# Mutational analysis of a nanobody designed against a Bacillaceae GNAT acetyltransferase

The starting design was a nanobody (VHH) that lay against a largely helical surface of a GNAT family acetyltransferase from Bacillaceae, using both its CDRs and its framework. All structures and outcomes described here are computed predictions, plausible but untested by experiment.

Target sequence: MITITPVKEQTKEDYDSFFKQEQDKEKLFNETWVQEHGYFLELDGQQLGFFVLYPINDKKVWLRRLVMSEQTNPALLIMVFDWISEKAKAQKFKELYVHVQDSSTSPLLEMNRFNETYEPPVHDPKDVDWFMKEL

Starting nanobody: EVQLVESGGGLVQPGGSLTLSCAASGFTSRIILMAWYRQAPGKKRELVAGIIGDSYTRYMDSVKGRFTISRDNAKNSVYLQMNSLRAEDTAVYYCAAVTSSPNFPSYWGQGTLVTVSS

Here is the predicted structure of the unmutated complex.
Amino acid sequence: MITITPVKEQTKEDYDSFFKQEQDKEKLFNETWVQEHGYFLELDGQQLGFFVLYPINDKKVWLRRLVMSEQTNPALLIMVFDWISEKAKAQKFKELYVHVQDSSTSPLLEMNRFNETYEPPVHDPKDVDWFMKEL
Amino acid sequence: EVQLVESGGGLVQPGGSLTLSCAASGFTSRIILMAWYRQAPGKKRELVAGIIGDSYTRYMDSVKGRFTISRDNAKNSVYLQMNSLRAEDTAVYYCAAVTSSPNFPSYWGQGTLVTVSS
């Protein structure tokens, strides 16, 4: 059973358990945008990942951060994007944006029905490639 | 050296069939996703079909029911069976693989030309 739980409903112990080797985990956890828009993704009670759905406006949302547990089966990444897309749709957004640091084409994102867009939806970060999916 | 080598392209009449093959070699990380893309002259490259493992598949709408992607993990190969071919299927077809390495890097073949013409 998949469960998506807001970061603000988690204890610091739960957060620290997931980010055990992350150097900036304390800084990230205290960011307002993480507390307001961050989520843990669980499958059958195991934390698979963490993500942030950052609202740009009433129609556009940005998958600003995605972190997967090192123990997660990498093949689940296709399903993870589907689950995140459904969460964004349930929040009434129409467009989901993702940036990648260094890729001209991303089969993983395109297999999840994302398409490259050349119009950045936000000012920062710069020098990244943007993909977008209609919800 | 990492390589993806496509084969099986050629000239075929409308309504005909072709099977494309792609052999992967030299990979040190597990291949988690293999896919076929195509690019026609003057058009953007597009995802045709993808497979994760040996059974989880997705297809672009225009090829559903005509094309079948399959994978032979023992040979580290992916196949695209193309039936009921149409002129609009004319393109260079590319094999792609995504590995489990950090950041899920993708790798690409050089392409094989499929021409559907009378």

Residues are numbered sequentially along each chain, not by an antibody scheme. Binder I32, L33, I52, Y56 and F104 covered a nonpolar patch formed by target P74, A75, L77, I78, L108 and M111. Binder Y37, V98, S106 and W108 surrounded target P107. Binder Y37 and R45 hydrogen-bonded to target E110 and T105, respectively. This design served as the first lead.

## Y56F + F104S

Binder Y56 in CDR2 rested on target I78, and F104 in CDR3 on target P74, L77 and L108. The pair of mutations was predicted to be neutral, and the lead was unchanged. F56 still met I78, whereas the serine made no lasting contact, suggesting that neither the tyrosine hydroxyl nor the CDR3 ring was essential in this pose.

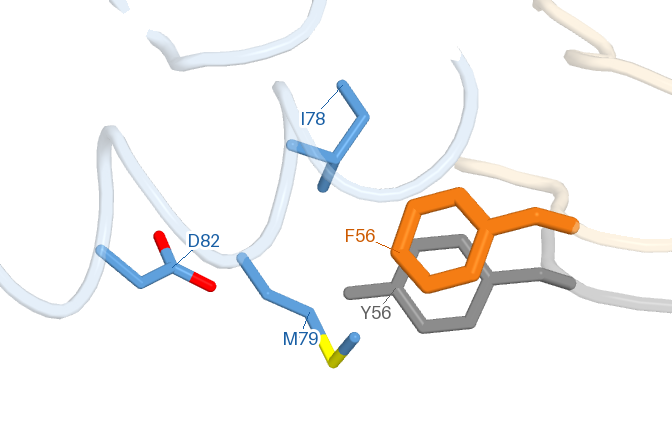
Y56F beside target I78, M79 and D82, with the old side chain in gray, the new one in orange and target residues in blue. These views use one predicted model apiece and draw its polar contacts as dashes; a bond that most other predictions lack is treated as absent in the text.

## R30Y + G50M

Binder R30 in CDR1 grazed target P74, and G50 in CDR2 grazed target M111. The variant scored level with the current lead and was not kept. Y30 had no stable partner, while M50 reached target I78 in a different binding pose. The nanobody may have shifted to accommodate the methionine.

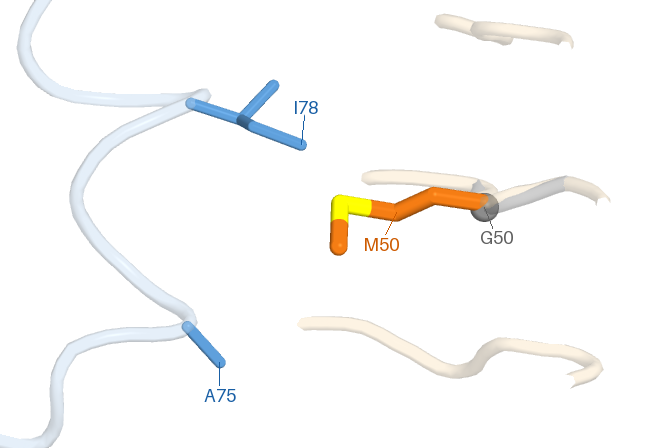
G50M near target A75 and I78, with the old binder superimposed on the new pose.

## V98W + F104K

In CDR3, binder V98 lay against target P107, and F104 against target P74, L77 and L108. Computed binding went down sharply. The variant could not be placed reliably, so its contacts are unknown. Tryptophan may have crowded P107, or lysine may have brought a charge onto a nonpolar surface.

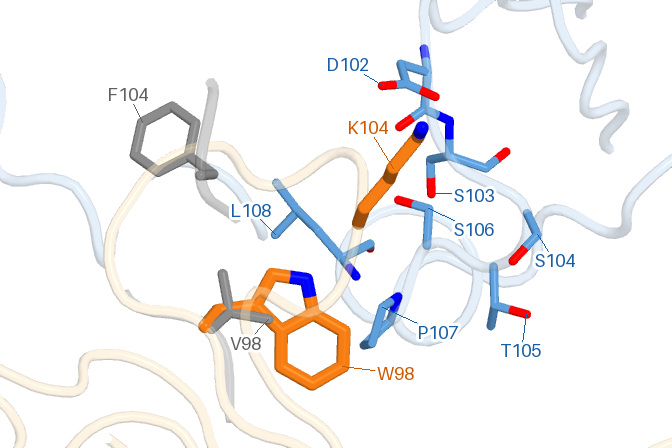
V98W and F104K overlaid on the earlier pose, beside target residues D102 through L108.

## R30S + F104V

Binder R30 lay at the edge of target P74, which F104 covered along with L77 and L108. Shortening both side chains left computed binding about the same, and the lead stood. S30 made no consistent contact, and V104 only brushed target L77, S104, T105 and L108. The phenylalanine again appeared dispensable in this setting.

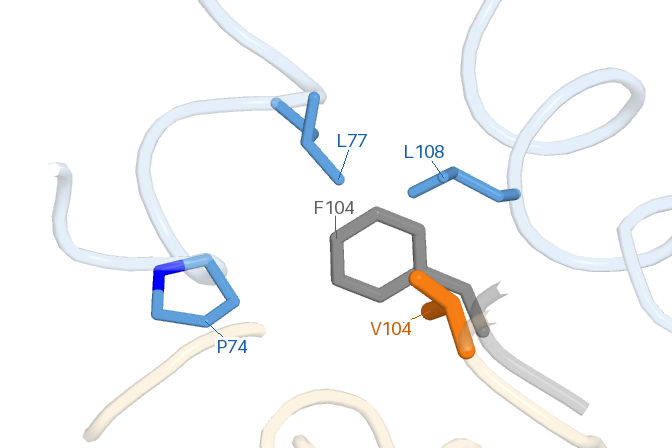
F104V with target P74, L77 and L108.

## F104S + S106R

This variant replaced binder F104, on the patch around target L77, and binder S106, which sat against target P107. It was expected to be a weaker binder, and no dependable pose emerged. Because F104S had been tolerated alongside Y56F, the likelier cause was the long, charged arginine beside P107.

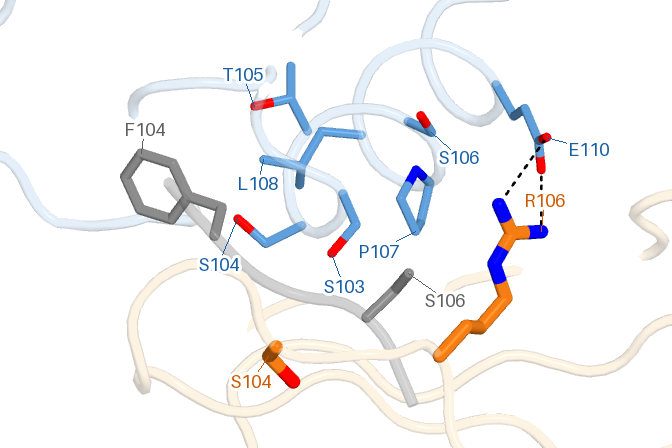
S106R and F104S near target S103 through L108 and E110.

## R58P + V98L

Binder R58 in CDR2 formed a salt bridge with target D82 and both touched M111 and hydrogen-bonded to its backbone, although it lay near the like charge of R113. Binder V98 contacted target P107. The variant scored far below the current lead and had no well-defined pose. Proline could have distorted the strand while removing the polar bonds, and leucine may have fitted poorly against P107.

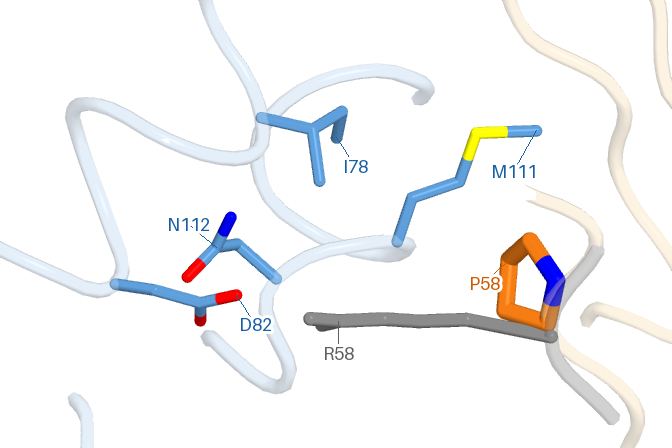
R58P with target I78, D82, M111 and N112.

## L33D + G50K

Binder L33 in CDR1 nestled among target I78, L108 and M111, and G50 lay just within reach of M111. These mutations were predicted to be strongly deleterious. The complex could not be modelled with confidence, plausibly because burying charges against a hydrophobic patch strips them of water without compensation.

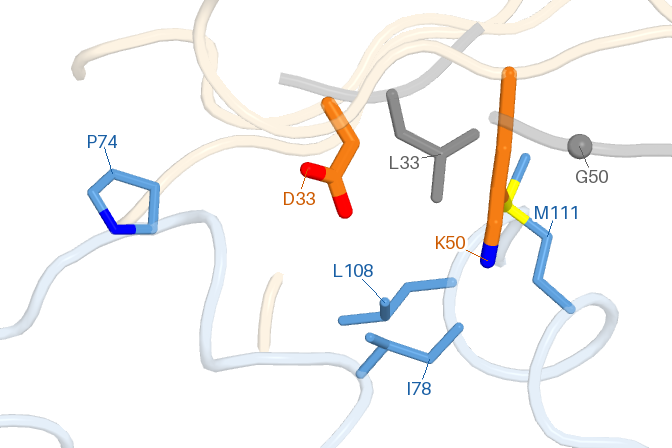
L33D and G50K facing target P74, I78, L108 and M111.

## L33I + R58M

Binder L33 touched target I78, L108 and M111, while R58 bonded to target D82 and the M111 backbone. Computed binding hardly moved, and neither mutation was adopted. I33 retained only L108, and M58 leaned on M111 without polar bonds. Nonpolar replacements seemed adequate here, and the salt bridge was apparently not required.

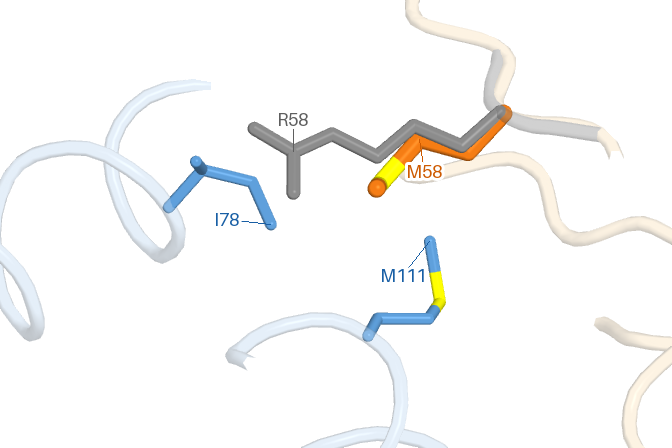
R58M beside target I78 and M111, with the old binder aligned to the new pose.

## G50M + S106V

Binder G50 lightly touched target M111, and binder S106 abutted target P107. The variant scored below the current lead, with no trustworthy placement on the target. G50M had been tolerated with R30Y, so the branched valine, or its combination with methionine, may have been hard to fit.

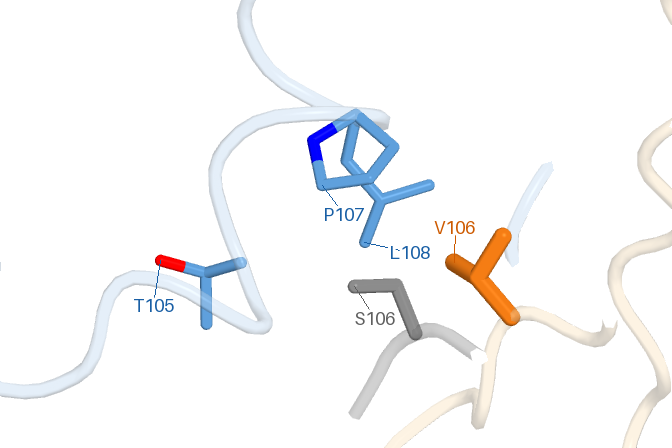
S106V with target T105, P107 and L108.

## L33V + F104G

Binder L33 and F104 shared target L108, with the former also on I78 and M111 and the latter on P74 and L77. Trimming both was predicted to be neutral, leaving the lead in place. V33 kept L108, and G104 skimmed target V100. Binder P102 now met target F81 and L108, and binder S106 hydrogen-bonded to target S103, so a rearranged CDR3 may have offset the losses.

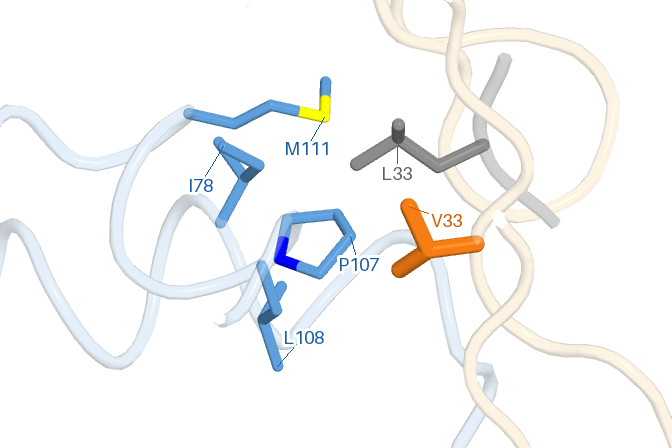
L33V among target I78, P107, L108 and M111.

## S55T + S100W

Binder S55 in CDR2 had no regular target contact, and S100 in CDR3 only grazed target P74. The variant was expected to be a stronger binder and became the current lead. W100 spread across target M68, T72, P74 and L77, and binder Y56 gained target M111. T55 remained unengaged, so the added nonpolar burial by tryptophan is a plausible explanation, although the mutations were not tested separately.

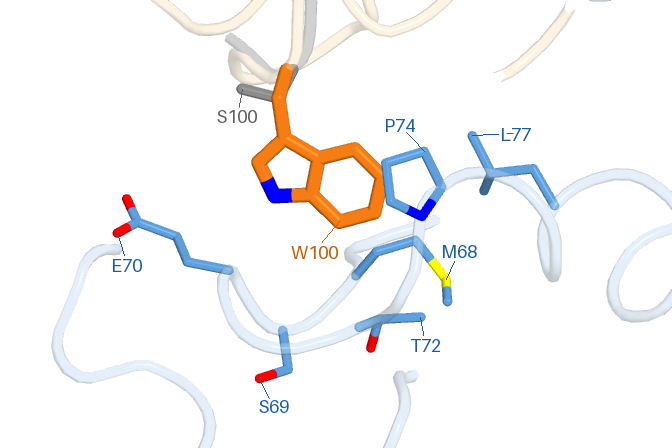
S100W with target M68, E70, T72, P74 and L77, the old binder being superimposed on the new pose.

## N103L + P105G

Neither N103 nor P105, both in the binder's CDR3, made persistent contact with the target. Computed binding went up, and both mutations were carried forward with S55T + S100W. L103 settled on target L66 and L108, while G105 brushed target P107. Binder F104 left target L77 and gained target F81 and V98. Binder R45 recovered its hydrogen bond to target T105, and W108 lost target P107. Leucine probably added hydrophobic contact, while exchanging proline for glycine may have let the loop reseat F104.

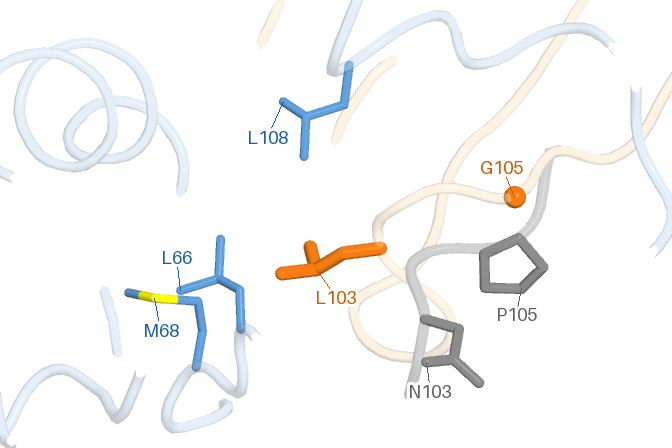
N103L and P105G with target L66, M68 and L108.

## G50V + I52M

In the current lead, binder G50 scarcely reached target M111, and I52 lay across target P74, I78 and M111. This CDR2 variant was expected to be a much weaker binder. V50 pressed on M111, and M52 kept the isoleucine's partners while adding target A75. The contacts therefore did not explain the decline.

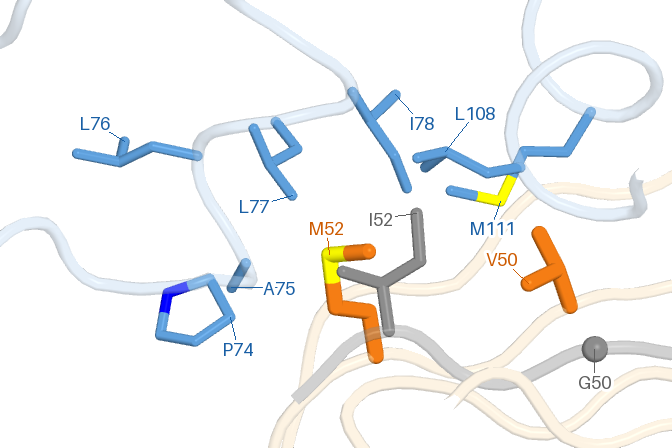
I52M and G50V near target P74 through I78, L108 and M111.

## I32V + G50F

Binder I32 in CDR1 rested on target P74, with G50 at the margin of target M111. Computed binding fell steeply. V32 touched target P74 and L77, F50 met M111, and binder R30 hydrogen-bonded to the target E70 backbone. However, binder Y37 lost its packing against target E110, and R58 lost its packing and hydrogen bond with M111. The bulky ring may have displaced these neighbours.

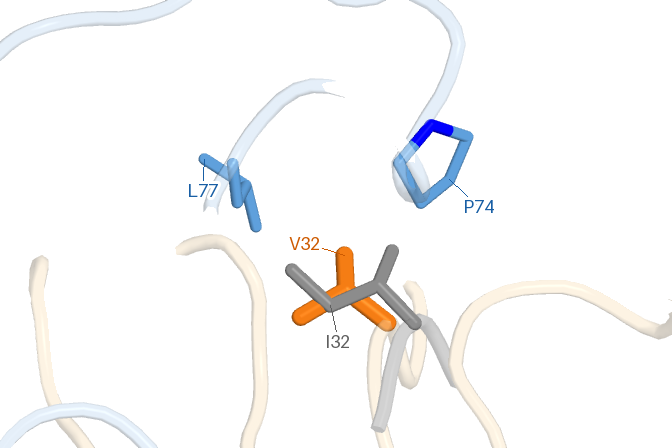
I32V beside target P74 and L77.

## F104I + S106M

Binder F104 now occupied a pocket lined by target L66, F81, V98, V100, L108 and L109, with a backbone hydrogen bond to target S106. The binder's own S106 lay on target P107. The pair was predicted to be highly deleterious and yielded no reliable pose. Isoleucine may have filled the pocket poorly, and methionine may have crowded P107, as suspected for other replacements of this serine.

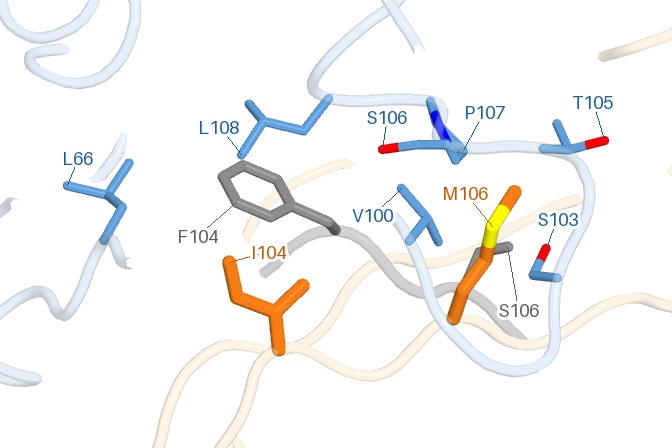
F104I and S106M overlaid on the earlier pose, near target L66, V100, P107 and L108.

## W100Y + L103I

Binder W100 covered target M68, E70, T72, P74 and L77, and L103 contacted target L66 and L108. The variant scored far below the current lead. Y100 held only P74, and I103 had no lasting contact. Elsewhere, binder Y37 and R45 lost their contacts with target T105, I52 traded target P74 for A75, and F104 and W108 regained target L77 and P107, respectively. Size and shape thus seemed to matter beyond general hydrophobicity.

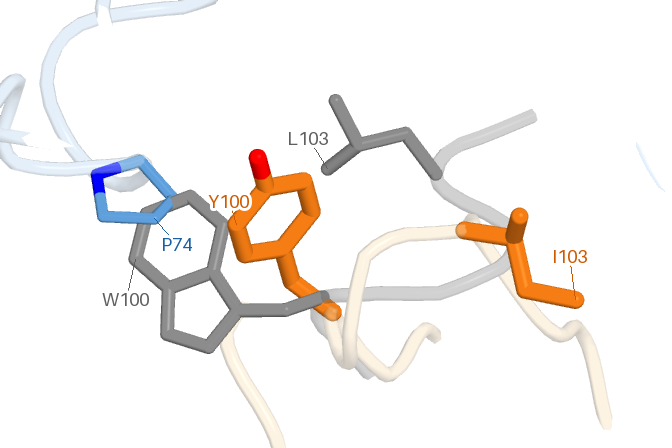
W100Y and L103I with target P74, the old binder being aligned to the new pose.

## I51H + F104T

Binder I51 in CDR2 made glancing contact with target M111, while F104 filled the pocket around target F81. The variant was expected to be a weaker binder. H51 remained marginal, and T104 preserved the backbone hydrogen bond to target S106 but packed only against L109. An underfilled pocket is a likely reason, though an effect of histidine on the fold cannot be excluded.

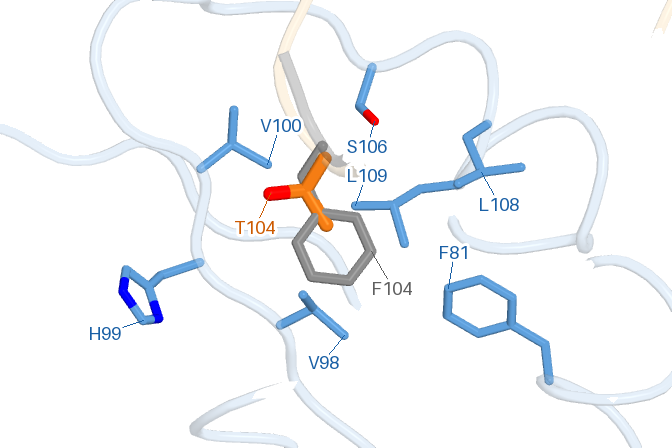
F104T with target F81, V98, V100, S106, L108 and L109.

## S55T + S100W + N103L + P105G

The best design combined these four mutations. It scored far above the starting nanobody, and its interface was predicted with confidence.

Final nanobody: EVQLVESGGGLVQPGGSLTLSCAASGFTSRIILMAWYRQAPGKKRELVAGIIGDTYTRYMDSVKGRFTISRDNAKNSVYLQMNSLRAEDTAVYYCAAVTWSPLFGSYWGQGTLVTVSS

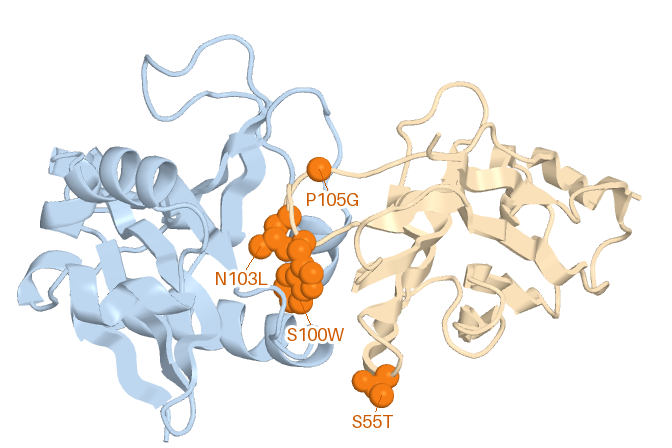
The final complex, with the target in pale blue, the binder in pale orange and the mutated side chains as orange spheres.

Against this target, the predictions favored broad hydrophobic coverage by CDR3. This meant a large aromatic at binder position 100 over target M68, P74 and L77, a leucine at 103 against target L66 and L108, and a phenylalanine at 104 in the pocket around target F81, accompanied by glycine at 105. The phenylalanine appeared replaceable in the starting loop, but variants lacking it scored lower once it occupied that pocket.

Around this loop, the predictions favored keeping nonpolar side chains at binder positions 33 and 52, facing target I78, L108 and M111, and compact residues at 98 and 106 beside target P107. Framework Y37, K44 and R45 supplied hydrogen bonds to target E110, Y118 and T105, respectively, while binder position 58 accepted arginine or methionine in the starting design.

Disfavored variants carried charges at binder positions 33 and 50, proline at 58, larger residues at 98 or 106, or tyrosine at 100 with isoleucine at 103. Glycine was the safest choice at 50, where methionine was tolerated only once, in an altered pose. Because mutations were made in pairs, these preferences for individual positions remain inferences.